# Nanobody mutations against a phytanoyl-CoA dioxygenase

The most distinctive residue of this site is a histidine of the kind that this enzyme family uses to hold iron. The target is a phytanoyl-CoA dioxygenase from Rhodobacterales, and the binder is a nanobody. All structures and binding outcomes here are computational predictions, plausible but not measured.

Target sequence: MSEFHARGWVRFPYDDALVGWAEQALPAARASVTDPAFARWHDCEGTWFVGVDALDNDAQGRVAGSSALGGAAIEMAYRQFGPIDLHKGQVSVIYPGYPKPRQGESESAARYRAKRDAAHVDGLKPNGPARQRRVDEPHAWVLGIPLTEASAGAAPMVVWEGSHKILGAAFRRALKDVPQKDLARTDVTATYQAARREVFDSCPRIELPARPGEAYLLHRHCLHGVAPWADGAQAGPDGRMIAYFRPELPGGVAQWLESP

Starting nanobody: EVQLVESGGGLVQPGGSLRLSCAASGFTFSKYRMSWVRQAPGKGLEWIGRIFSSGRIYYNPSLKSLVTISRDNSKNTLYLQMNSLRAEDTATYYCARDESVGIRGDREVTDYWGQGTTVTVSS

Backbone model:
């Protein structure tokens, strides 16, 4: 069993190929922050640019004349399920003061979200009148690629180690009798909330600060979030900027559930 | 300001084909993910597929052999081609501007939906 499958996450040390890619991606990523087409992604009173689909890369990660995304991190990601065409990457930028309240969020909800590092599993969208969560986007993995320098306390990625086992087992138990055709529309809200509470009680919280040339890869069921920007943490004017890739599994929710 | 208008629905015989269109306005269509969703009478919503601004498509695996999603960014139009239609494909079909929950956590995702177009598969 690999370190990735045992822990639910893995870090990659500095890689020359990856830093070269990050340097080429940075100007395009920076431009996306001010692009009017992405104005909706400024959130948390300006302390977070969410930037979903904001990086103008092709299916192999080429951006602004770069080579295809290469290096140990993407190679390991592709070993999980084979090569998968990439979506346009997320350009996530966090600034000092994060996390301010989201638009329309109550003060108490904002404090709770900050206290819990906005912890989540990607792709579990609430929908419908009851705000039921279902596995809407069955991602293969989450790959994070820093584009800018920032100190360790500048709102790092947070993971709960081993949480992918708890969440994976909980989802498999809840959906074991659901016909394959119904998996993507089945409510998992109660299952998810209970499993997340168990994770907070039993899994170590680990911060994953990283610098350009480094990367981290998360198992699709790993609970993760973003720590608040610590007092005294530093970044340049571009903030803490991360490119994220999370392509969807071609086998859908069934593959998402049953794969290791 | 945001508008999504589906068209191309109607009555079709079992085994037939139909192409639905969704005209988009009020936003930069080429920068957004788009989805097709359907709702059969008395049933819940069923996701059909998602197409990214890049043209990458993810389908509901149970439907992927029956449908093809495409987009024409120069015409701000989303398409759904359906083949070998069956009675169980009778539904109202909606296009939606699909906003992903990235690494934000529990942030509610607000999609914009069209009015829908009705497809009836009947002999």
């Amino acid at each position: 069993m690999s370190e990735f499958h045992a822990r639910g996450w893995v870090r990659f040390p500095y890689d020359d190929a990856l830093v070269g890619w990050a340097e080429q991606a940075l100007p395009a990523a920076r431009a996306s922050v001010t692009d009017p087409a992405f104005a909706r992604w400024h959130d948390c009173e300006g302390t977070w640019f969410v930037g979903v689909d904001a990086l103008d890369n092709d299916a192999q990660g080429r951006v602004a004349g770069s080579s295809a995304l290469g290096g140990a991190a993407i190679e390991m990601a592709y070993r999980q399920f084979g090569p998968i065409d990439l979506h346009k990457g997320q350009v996530s930028v966090i600034y000092p003061g994060y996390p301010k309240p989201r638009q329309g969020e109550s003060e108490s909800a904002a404090r709770y979200r900050a206290k819990r590092d906005a912890a989540h599993v990607d792709g579990l969208k609430p929908n419908g009148p009851a705000r039921q969560r279902r596995v809407d986007e069955p991602h293969a993995w989450v790959l994070g690629i820093p584009l800018t320098e920032a100190s360790a306390g500048a709102a790092p990625m947070v993971v709960w180690e081993g949480s992918h086992k708890i969440l994976g087992a909980a989802f498999r138990r809840a959906l074991k009798d659901v016909p394959q055709k119904d998996l993507a529309r089945t409510d998992v809200t109660a299952t998810y909330q209970a499993a997340r509470r168990e994770v907070f009680d039993s899994c170590p919280r680990i911060e994953l600060p990283a610098r350009p040339g480094e990367a981290y890869l998360l198992h699709r069921h790993c609970l993760h979030g973003v720590a608040p920007w610590a007092d005294g943490a530093q970044a340049g004017p571009d903030g803490r900027m991360i490119a994220y890739f999370r392509p969807e599994l071609p086998g859908g929710v069934a593959q998402w559930l049953e794969s290791p | 300001e945001v508008q999504l208008v589906e068209s191309g629905g109607g009555l079709v015989q079992p085994g037939g084909s139909l192409r639905l269109s969704c005209a988009a306005s009020g936003f930069t269509f080429s920068k957004y993910r788009m989805s097709w969703v359907r709702q059969a009478p008395g049933k819940g919503l069923e996701w059909i597929g998602r197409i990214f601004s890049s043209g990458r498509i993810y389908y509901n695996p149970s439907l992927k052999s029956l449908v093809t999603i495409s987009r024409d960014n120069s015409k701000n139009t989303l398409y759904l081609q359906m083949n070998s239609l069956r009675a169980e494909d009778t539904a109202t079909y909606y296009c939606a501007r699909d906003e992903s929950v990235g690494i934000r956590g529990d942030r509610e995702v607000t999609d914009y939906w069209g009015q829908g177009t009705t497809v009836t598969v009947s002999s």

Numbering runs sequentially along each chain, without an antibody scheme. The histidine is target H120, which lies beside the binder's CDR3. Each mutant is built on and compared with the incumbent, the best design so far.

## I103P+R104G

In CDR3, I103 grazes target W48, Q90, H120, D122 and R246. Binder R104 lies against target W41, W48 and V50, pairs with D43, and sits near the like-charged R102.

The model suggests that I103P+R104G leaves affinity about where it was, so the start remains the incumbent. P103 rests on target W48 and Q90, and the G104 backbone hydrogen-bonds to target H120. The mutations may each be harmless, or they may cancel.

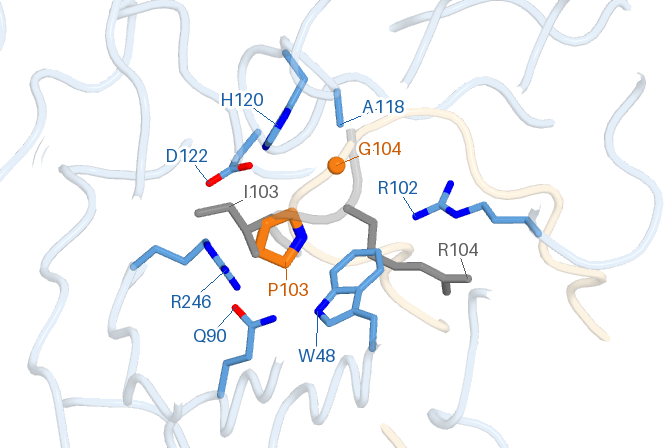
I103P+R104G near target W48, Q90 and H120, with old side chains gray, new ones orange and target residues blue. In every panel, a dashed line is a polar contact in that particular model; only those that persist from model to model count as bonds in the text.

## F52P+D106S

F52 in CDR2 contacts target H87, while D106 in CDR3 forms salt bridges with target R133 and R196.

Under F52P+D106S, predicted binding is far worse. The model cannot place this mutant reliably. Proline may distort CDR2, and serine cannot balance two arginines, but their shares of the loss are unknown.

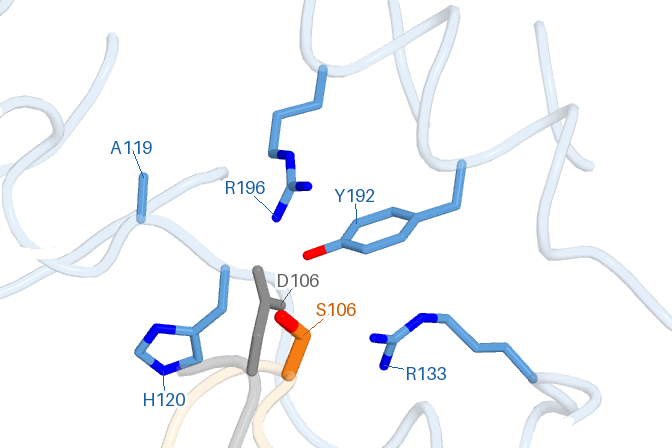
D106S with target H120, R133 and R196.

## I103K

Lysine replaces the isoleucine that brushes the target pocket around H120, D122 and R246.

With I103K, affinity is predicted to decrease sharply, and no dependable pose emerges. A long cation may be costly to bury near target R246, even with D122 nearby.

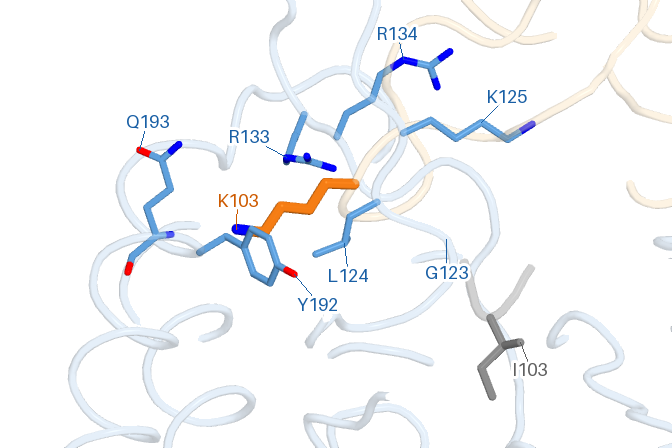
I103K laid onto the earlier design's pose, near target K125, R133 and R134.

## R104G

This mutation alone removes the binder arginine that spans target W41, W48 and V50, close to both D43 and R102.

The predicted effect of R104G is favorable, and this mutant becomes the incumbent. The G104 backbone hydrogen-bonds to target Y98. Binder I103 gains a backbone bond to target Q90 and contact with V142, and binder S100 bonds to target R246. Removing a positive charge may let the loop settle better. Since I103P+R104G shows no gain, the proline apparently cancels this benefit.

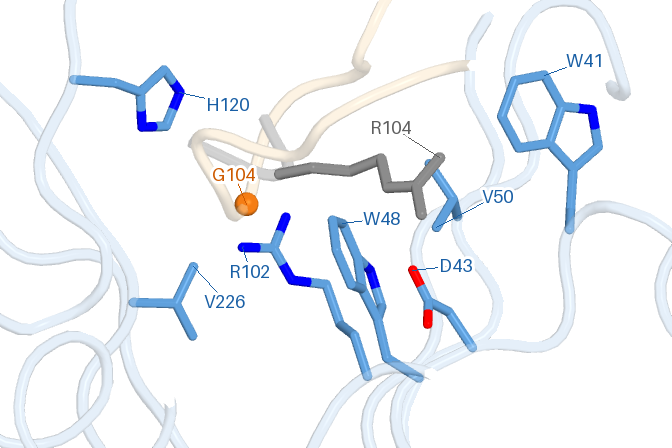
R104G among target W41, D43, W48 and R102.

## Y58R+G104Y

Y58 in CDR2 lies against target E248 and hydrogen-bonds to its backbone. Binder G104 has its backbone bond to target Y98.

For modelled binding, Y58R+G104Y is roughly neutral, and the incumbent stays. R58 still touches target E248, while Y104 meets target W48. Position 104 seems to have room for a ring, although one mutation could be masking the other.

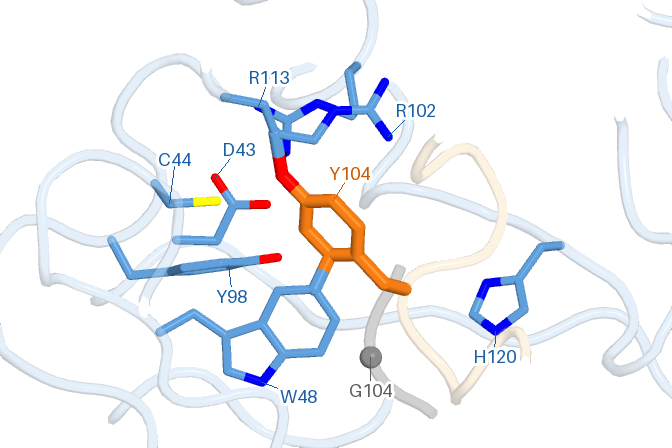
G104Y beside target W48, Y98 and R102.

## R56L

R56 in CDR2 rests against target D85 and forms a salt bridge with it.

The model suggests that R56L leaves affinity far higher than before, and the mutation is carried forward. L56 lies against target H87, which binder F52 also contacts. An exposed salt bridge often earns little because water competes for both charges, so a compact nonpolar contact may be worth more here.

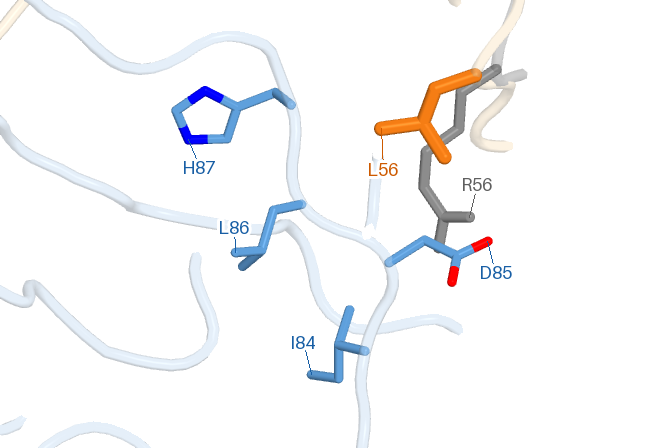
R56L beside target D85, L86 and H87.

## I103E

Binder I103 now contacts target Y244 and R246, with a backbone hydrogen bond to Q90.

Under I103E, computed binding is essentially unaffected, so isoleucine stays. E103 touches target W48 and bonds to S92 and R102, while binder S100 loses its bonds to target E137 and R246. These changes may balance. The pocket appears to accept a negative charge much more readily than a positive one.

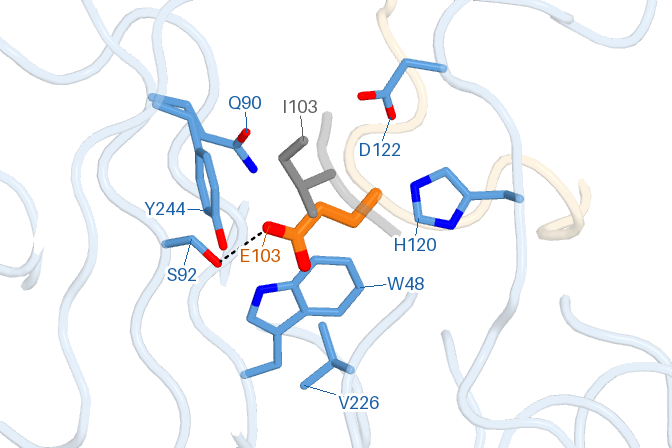
I103E among target W48, Q90, S92 and Y244.

## V101I

V101 in CDR3 makes only glancing contact with target W48, V50, V52, K125 and E137.

With V101I, affinity is expected to stay put, and the incumbent holds. I101 leans on target K125, but binder S100 loses contact with target V52. The extra carbon seems to trade one small contact for another.

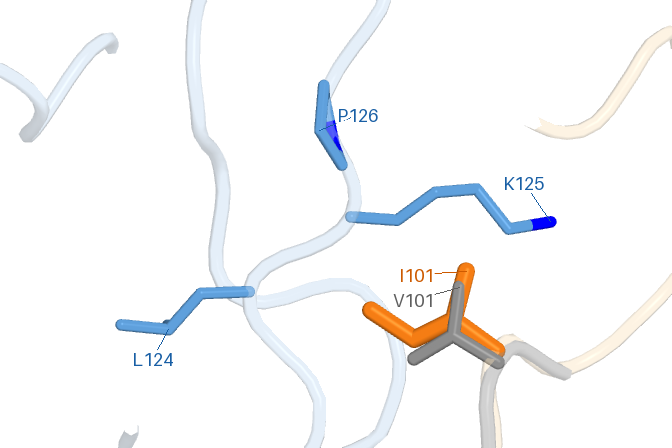
V101I beside target L124, K125 and P126.

## G102S

Binder G102, also in CDR3, skims target V52, Q90, D122 and R246.

The prediction for G102S is no appreciable effect, so glycine stays. Serine hydrogen-bonds to the backbone of target G123. Its neighbors may pay for that bond: S100 lets go of target V52 and R246, and I103 of target Y244.

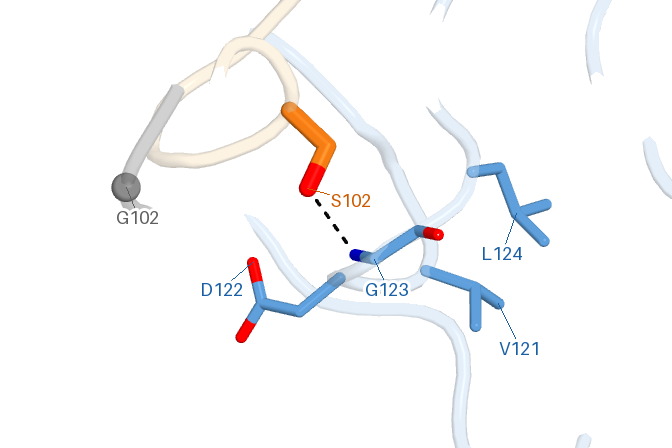
G102S near target D122 and G123, with the old binder laid onto the new pose.

## I103N

A polar amide replaces the binder isoleucine that sits against target Y244 and R246.

For predicted binding, I103N is about neutral and is not kept. N103 touches target W48 and hydrogen-bonds to H120 and R246, while binder S100 loses its own bond to R246. As with glutamate, polar contacts seem able to stand in for nonpolar packing.

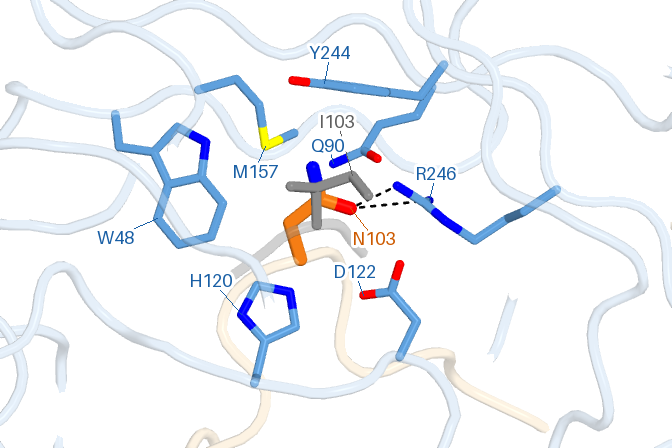
I103N among target W48, H120 and R246.

## Y32N+V101P

Y32 in CDR1 lies against target R40 and hydrogen-bonds to it. Binder V101 only brushes target K125 and its surroundings.

The model suggests that Y32N+V101P leaves affinity higher than before, and both mutations enter the incumbent. N32 keeps the bond to target R40, and P101 rests on target K125. Binder K31 gains a salt bridge to target D35, and binder E99 settles against R40.

Proline may stiffen CDR3 usefully, since reaching K125 is not enough in V101I. Alternatively, the smaller asparagine may make room around R40. Neither mutation is tested alone.

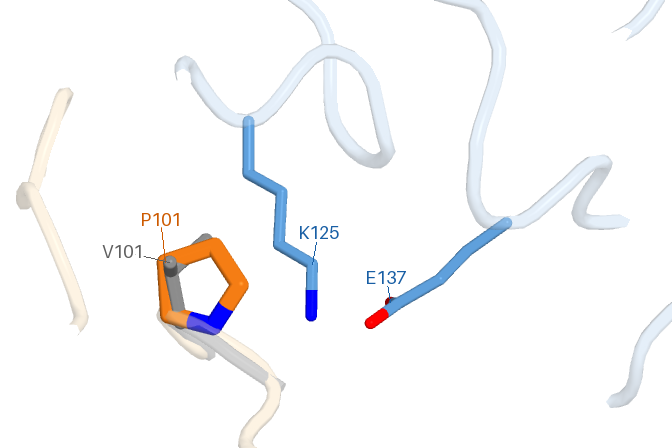
V101P with target K125 and E137.

## R33E

R33 in CDR1 forms a salt bridge with target D53, though it also lies near the positive R246.

Under R33E, binding is expected to be far worse, and the model finds no convincing arrangement. The reversal probably turns attraction to target D53 into repulsion, with target E137 adding more negative charge nearby.

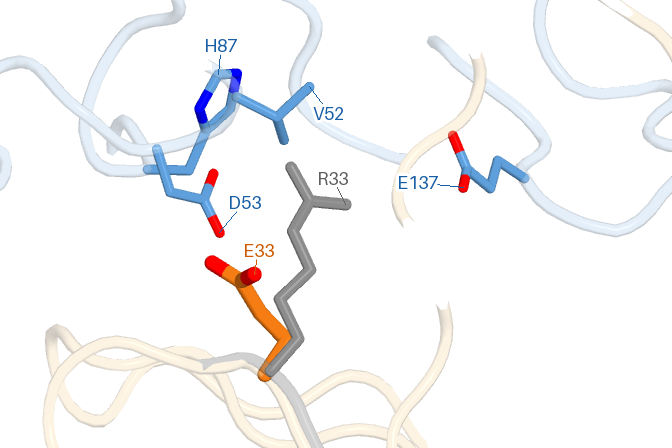
R33E laid onto the earlier design's pose, near target D53 and E137.

## E99I

E99 in CDR3 lies along target R40 in a salt bridge, and its backbone bonds to target K125.

With E99I, affinity is predicted to decrease, so glutamate stays. I99 keeps the backbone bond and touches target W41, but the salt bridge goes, as does the bond from binder I103 to target Q90. New framework contacts with target K181 and R185 apparently fail to compensate.

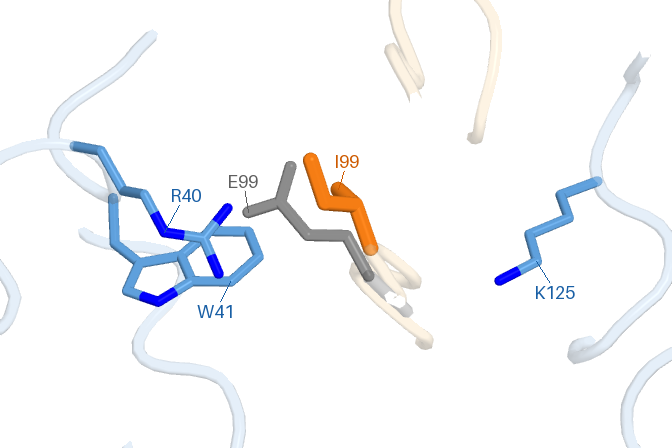
E99I beside target R40, W41 and K125.

## Y58I+I103P

Binder Y58 bonds to the backbone of target E248. Binder I103 now nestles among target Q90, D122, V142, H224 and Y244.

The computed effect of Y58I+I103P is strongly unfavorable. I58 touches target E248 without the hydrogen bond. P103 keeps only target Y244 from that pocket and adds a backbone bond to H120, while binder D106 loses its bridge to target R196. Proline may misshape the loop, consistent with its earlier cost, but Y58I could also contribute.

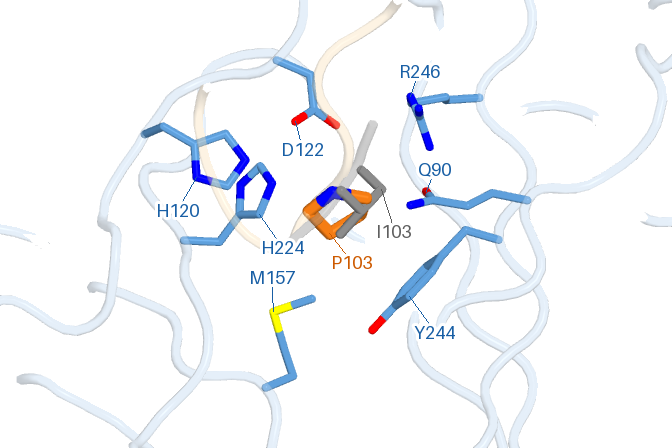
I103P among target Q90, H120, H224 and Y244.

## Y58M

Methionine replaces the binder tyrosine that lies on target E248 and bonds to its backbone.

For predicted binding, Y58M is close to neutral, and the incumbent stands. M58 keeps the contact without the hydrogen bond, so that bond appears dispensable. Binder L56 also loses contact with target H87, which suggests that this contact cannot fully explain the gain from R56L.

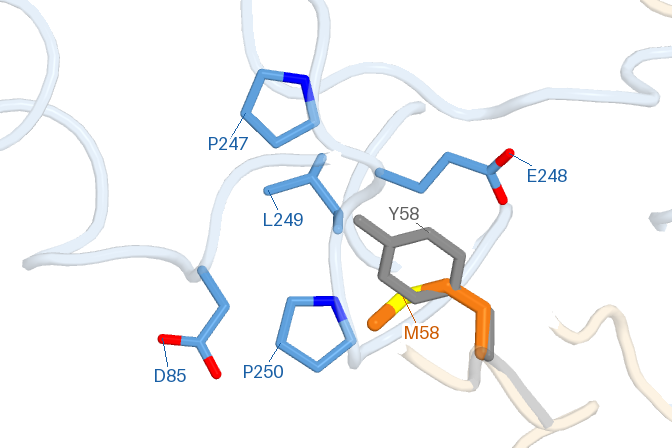
Y58M beside target P247, E248 and P250.

## The design with Y32N+R56L+V101P+R104G

The best design overall carries these four mutations. Its predicted binding is far better than that of the start, and its interface is modelled with confidence.

Final nanobody: EVQLVESGGGLVQPGGSLRLSCAASGFTFSKNRMSWVRQAPGKGLEWIGRIFSSGLIYYNPSLKSLVTISRDNSKNTLYLQMNSLRAEDTATYYCARDESPGIGGDREVTDYWGQGTTVTVSS

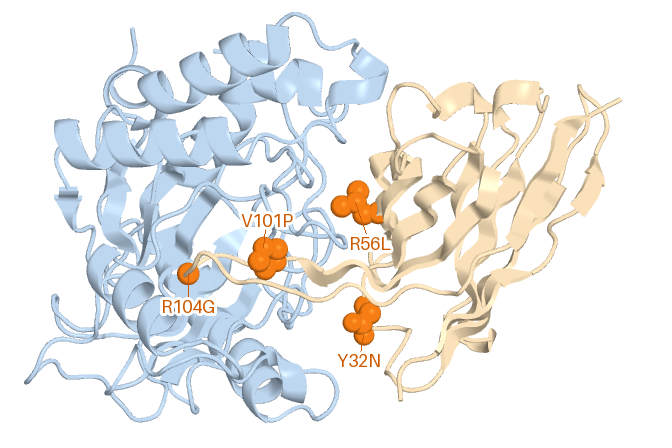
The whole final complex, with the target pale blue, the binder pale orange and side chains that differ from the start as orange spheres.

## What this target wants from a binder

The predictions favor matched charges at two binder positions: arginine at 33 facing target D53, and glutamate at 99 facing target R40. Binder F52 against target H87, and D106 between target R133 and R196, are also worth keeping, though they are only tested together.

Elsewhere the predictions favor giving up arginine, for leucine at 56 and glycine at 104, even though each arginine makes a salt bridge. In the final model, binder R107 covers the target patch of W41, D43, W48 and V50 that R104 occupies at the start. Asparagine at 32 and proline at 101 are favored as a pair.

Binder position 103 accepts isoleucine, glutamate or asparagine, and position 58 accepts tyrosine or methionine. The predictions argue against lysine and probably proline at 103, an acid at 33, and a nonpolar replacement at 99. An added contact, as in V101I or G102S, is expected to bring little when neighboring residues lose theirs.